# Reshaping a helical minibinder against a COQ10 START domain protein

The target was a coenzyme Q-binding protein COQ10 START domain-containing protein from Pseudomonadota, and the binder was a 93-residue minibinder.

Target sequence: MEFEKEVLFPYPAQPIYELVLDIERYPEFLPWVAGATVLERFDDHLTAELVADLKGFRQAFQTVDRFAPHQIIEIRLLNGPFKFLEAVWTFTPKGEGTMVHFSIAFEFSSRLLSMTAGPLFLKAAQMMVDEFLQRARLTLGPVSHPPS

Starting binder sequence: NEEEEEEILRELAQIMIEANEEVKDDEEGLEELNEAVNAGDDDIIKNLEELIRFLKRQIRRSRDRRKRRKYRELLRRAKKLLRRAREARRRQQ

The site had two parts. In one, the target's K55 and G56 formed a loop leading into a strand of F57, R58 and Q59, offering backbone groups, an aromatic ring and positive charge. In the other, the target's S109 and S110 led into a helical stretch bearing R111, L112, L113, M115 and T116.

All structures and effects described here were predicted by computation, and none was checked in the laboratory. Each design was made from, and compared with, the best one so far, called the template.

## The target loop and F57

The first design carried N20K in binder helix 1, where the asparagine had hydrogen-bonded to the backbone of target K55 and rested against F57. It was predicted to bind better and became the template. The lysine kept both interactions and also lay along target K55 and G56, so its longer chain probably covered the loop more fully. Elsewhere, binder N38 gained a hydrogen bond to target Q59, and binder V37 left target L113.

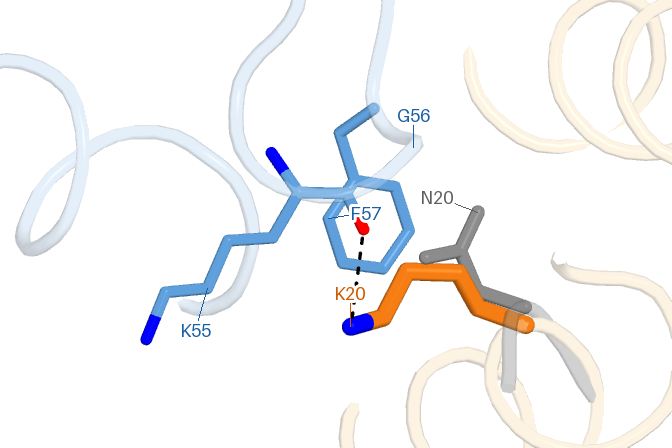
N20K is shown with the old side chain in gray, the new one in orange, and target K55, G56 and F57 in blue. The close-ups each come from a single predicted structure, whose polar contacts are dashed; the discussion ignores those that don't recur across predictions.

A turn further along, K24L replaced a lysine that had no consistent contact with the target. The result was a predicted gain, and it was carried forward. The leucine only grazed target K55 and G56, which explained little, though removing a positive charge near K55 may have helped.

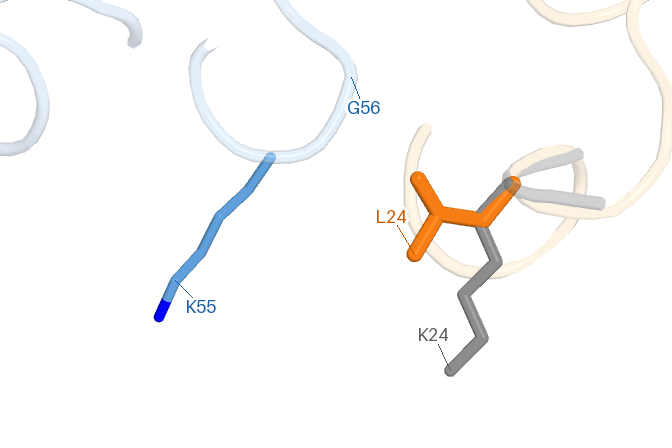
K24L is shown with target K55 and G56.

I17L changed a helix 1 isoleucine that leaned on target F57. Predicted binding was much weaker, and the template was kept. The leucine still met F57 and also reached target T116, while binder K20 lost its packing against target K55. Moving the branch point of the side chain may have disturbed the fit at the loop.

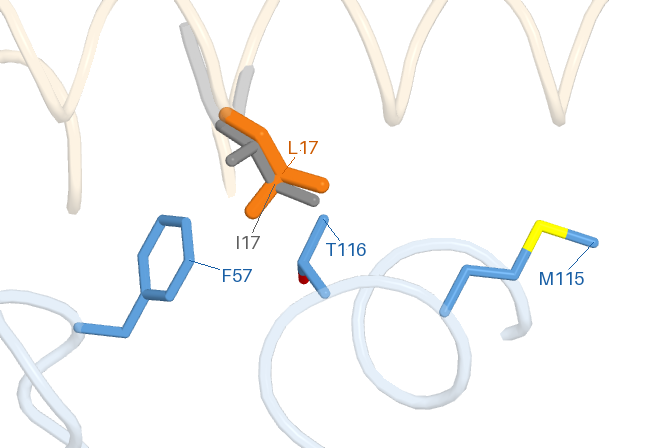
I17L is shown with target F57, M115 and T116.

## The target strand and helix

N34Y+N47V altered binder helices 2 and 3. N34 had hydrogen-bonded to the backbone of target G56 and R58 and lain against F57 and R58, while N47 had touched target L112. The pair was predicted to be strongly deleterious and was dropped. Y34 retained only the R58 interactions, V47 scarcely reached L112, binder I17 and V37 lost target F57, and binder N38 lost its bond to Q59. An asparagine amide can both donate and accept backbone hydrogen bonds in a tight space, so losing N34 was a plausible cause, but neither replacement was tried alone.

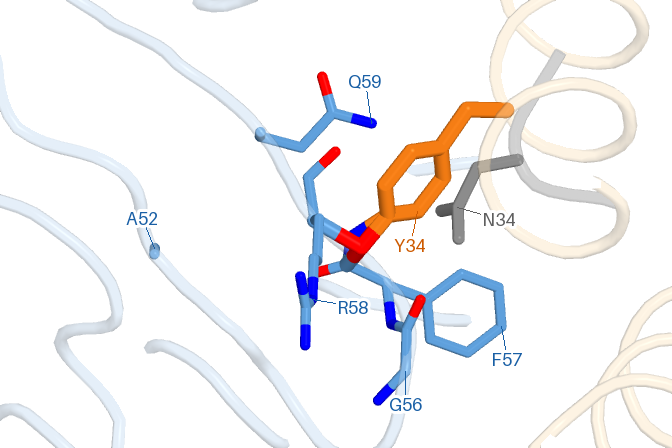
N34Y is shown with target G56, F57, R58 and Q59.

L9E put an acid in place of a helix 1 leucine that sat against target R111 and M115. It was predicted to be neutral, leaving the template unchanged. The glutamate kept both contacts and formed a salt bridge with R111, but binder E5 lost its own bridge to that arginine. One ion pair had apparently been traded for another.

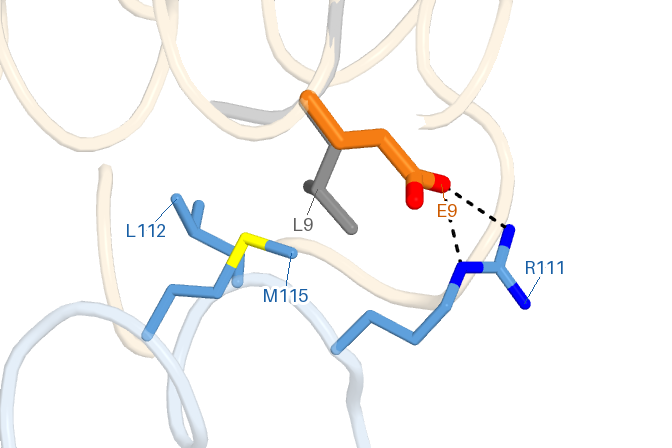
L9E is shown with target R111, L112 and M115.

M16R replaced a helix 1 methionine that contacted target L112. This brought a large predicted loss and was discarded. The arginine touched target L112 and T116, and binder N38 gained a bond to the backbone of target R58. At target R111, salt bridges from binder E5 and D42 gave way to one from E6. A charge beside the hydrophobic L112 was probably costly, as the rearrangement may also have been.

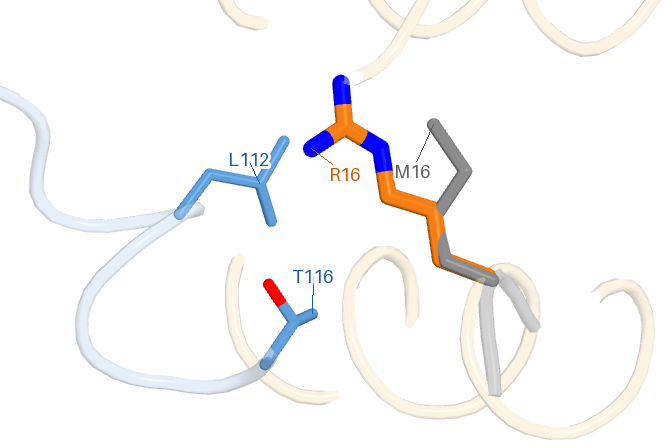
M16R is shown with target L112 and T116.

E5M+L9V changed both the glutamate paired with target R111 and the leucine lying against R111 and M115. Together they were predicted to be harmless, but were not adopted. M5 only brushed R111, and V9 kept the leucine's partners. Packing also lapsed between binder R10 and target M115, and between binder D42 and R111. This end of helix 1 seemed tolerant, and its salt bridge dispensable.

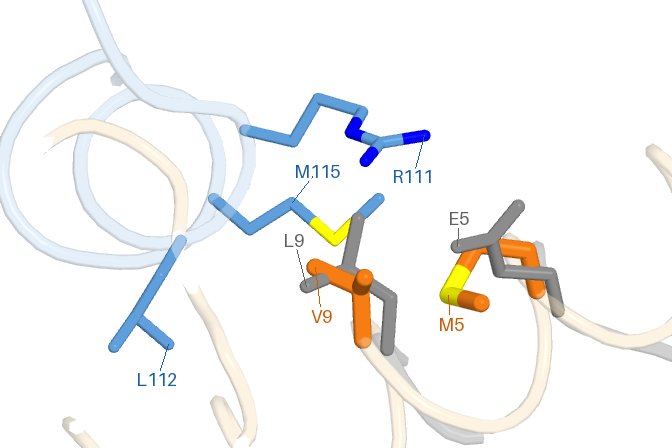
E5M+L9V is shown with target R111, L112 and M115.

D42A trimmed an aspartate in a binder loop. It had nestled against target S110 and R111, making both a backbone hydrogen bond and a salt bridge with the arginine. The design was predicted to bind far worse, so D42 stayed. The alanine made no lasting contact, the binder shifted, and binder E5 and K20 lost their R111 bridge and K55 packing, respectively. Aspartate is well suited to accepting hydrogen bonds at the start of a helix, and here it probably anchored the binder.

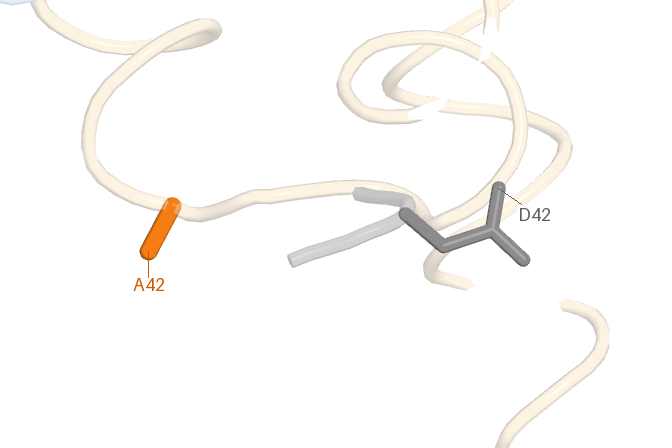
D42A is shown with the old binder laid onto the new pose and no target residue near enough to draw.

## The middle of binder helix 1

K20Y exchanged the lysine that bonded to the backbone of target K55 and ran along K55, G56 and F57. Predicted binding was about the same, and the lysine was retained. The tyrosine touched G56 and F57 without the hydrogen bond, binder I17 moved from F57 to target T116, and binder V37 also left F57. The broad ring may have compensated for the missing bond.

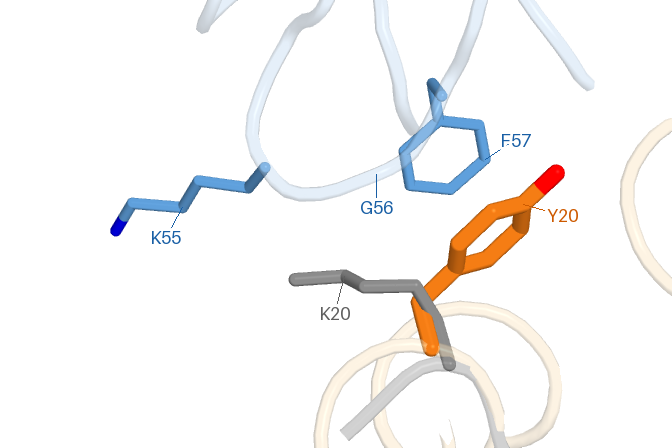
K20Y is shown with target K55, G56 and F57.

I15L+M16F combined a position with no regular target contact and the methionine beside target L112. The pair was predicted to be beneficial and entered the template. L15 still made no steady contact, F16 rested on L112, and binder V37 switched from target F57 to L112. A rigid, nonpolar ring plausibly suited the surface where arginine had fared poorly, although leucine at 15 could have contributed by favoring the helix. The two effects were not separated.

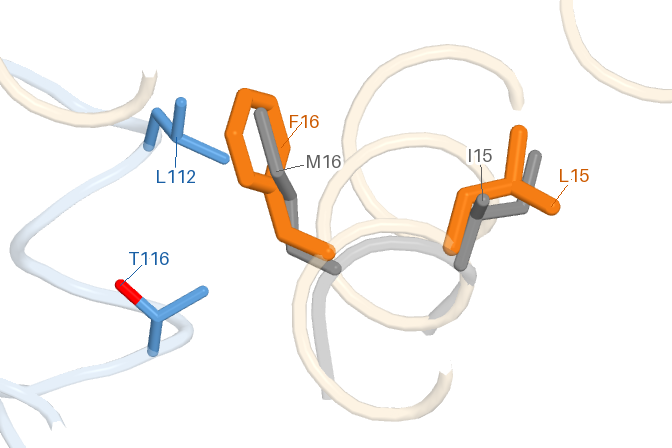
I15L+M16F is shown with target L112 and T116.

On this template, K20M replaced the lysine that still bonded to target K55 and lined the loop through F57. It was predicted to be very harmful and was set aside. The binder adopted a different pose, with the methionine just skimming target T116. Methionine has similar reach but no charged tip, suggesting that a polar end, which asparagine and tyrosine also have, suited this position.

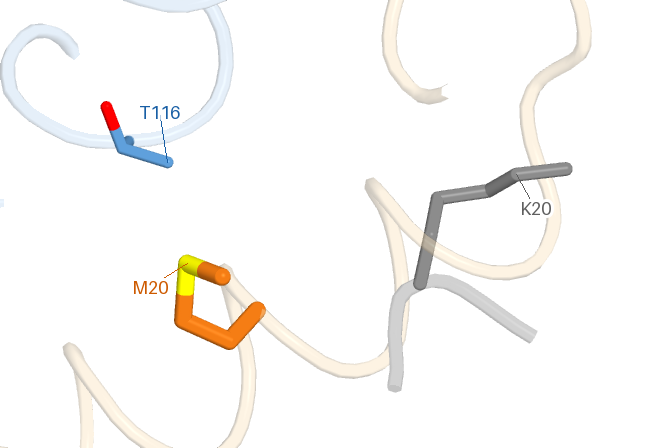
K20M is shown near target T116, with the old binder laid onto the new pose.

## Binder helices 1 and 2 across the site

L9A+L30D changed a helix 1 leucine touching target R111 and M115 and a helix 2 leucine touching target G56 and R58. A large predicted loss followed, and both leucines stayed. A9 kept only M115, while D30 hardly met G56. Binder E27 lost its salt bridge to target R58, binder K20 left target K55 to bond with the G56 backbone, and binder I44 reached R111. Earlier tolerance at position 9 pointed toward lost packing at 30, but the alanine could not be excluded as a cause.

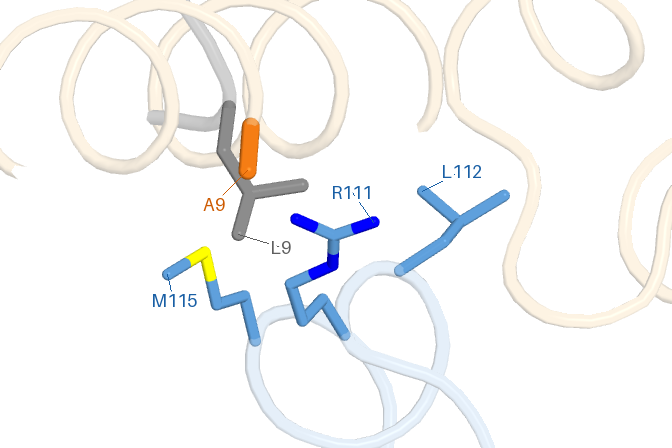
L9A is shown with target R111, L112 and M115.

K20G removed the side chain that spanned target K55, G56 and F57. Predicted binding was far weaker, and the template stood. Glycine held no stable contact. Binder F16 and V37 picked up target F57, but binder L33 lost it, and binder L30 lost target R58. The likely costs were an uncovered loop and a more flexible helix.

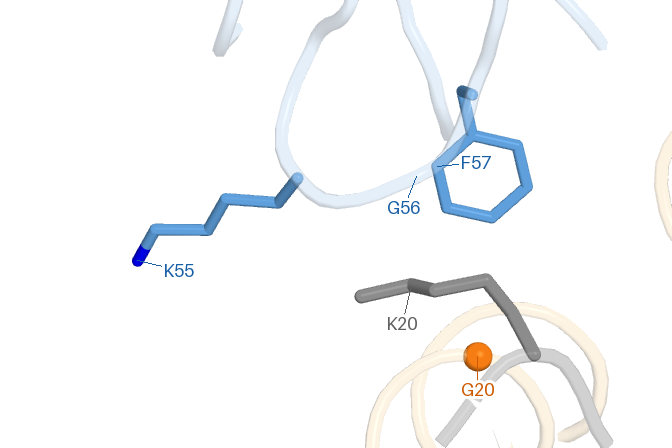
K20G is shown with target K55, G56 and F57.

V37A shortened a helix 2 valine tucked against target L112 and L113. The design was predicted to bind much worse and was not kept. Alanine made only glancing contact with those leucines, and binder K20, L30 and L33 lost packing against target K55, R58 and F57, respectively. The valine's bulk seemed to help seat the binder across both parts of the site.

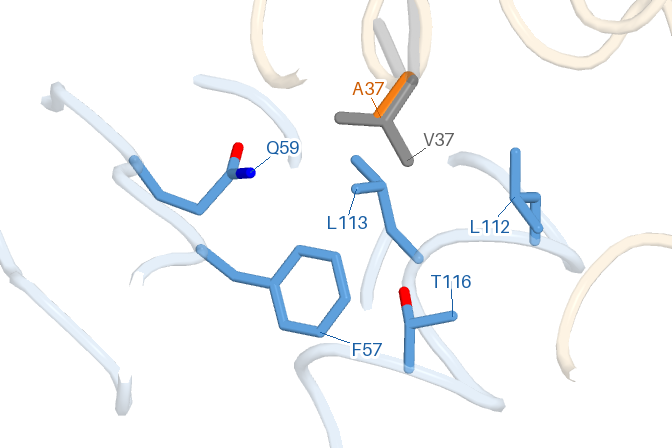
V37A is shown with target F57, Q59, L112, L113 and T116.

L30P replaced the helix 2 leucine lying over target G56 and R58. It was predicted to be highly deleterious, so the leucine remained. Proline only brushed G56. Binder E27 lost its bridge to target R58, L33 its contact with target F57, and N34 its bond to G56. Like aspartate, proline lacks leucine's nonpolar reach, and it may also have distorted the helix.

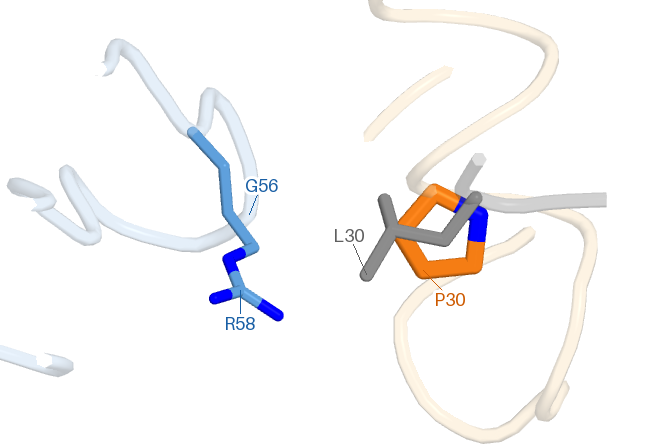
L30P is shown with target G56 and R58.

## The whole interface

The best design was I15L+M16F+N20K+K24L, which was predicted to bind far better than the start, with a confidently modelled interface.

Final binder sequence: NEEEEEEILRELAQLFIEAKEEVLDDEEGLEELNEAVNAGDDDIIKNLEELIRFLKRQIRRSRDRRKRRKYRELLRRAKKLLRRAREARRRQQ

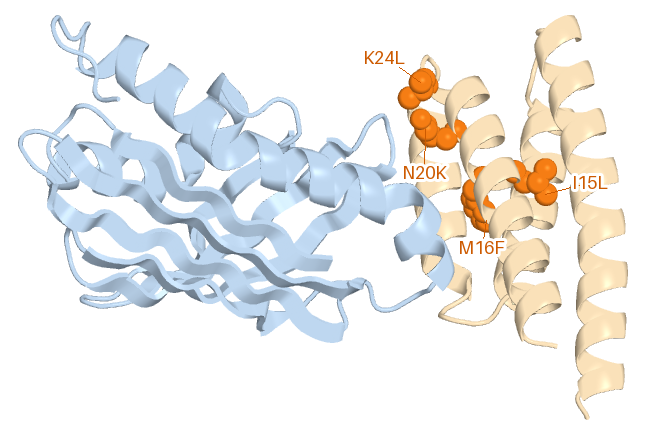
The final complex is shown with the target in pale blue, the binder in pale orange, and side chains that differ from the start as orange spheres.

The predictions favored a hydrophobic center flanked by polar groups bonded to the target backbone. Around target F57, L112 and L113, they preferred isoleucine over leucine at binder position 17, valine over alanine at 37, and a nonpolar residue at 16, best as phenylalanine alongside L15. On one flank they favored binder D42 against target R111. On the other they favored binder L30, probably N34, leucine at 24, and a long, polar-tipped residue at 20, either lysine or tyrosine.

Binder positions 5 and 9 appeared more forgiving. The predictions argued against arginine at 16, methionine or glycine at 20, proline and possibly aspartate at 30, and trimming 37 or 42 to alanine.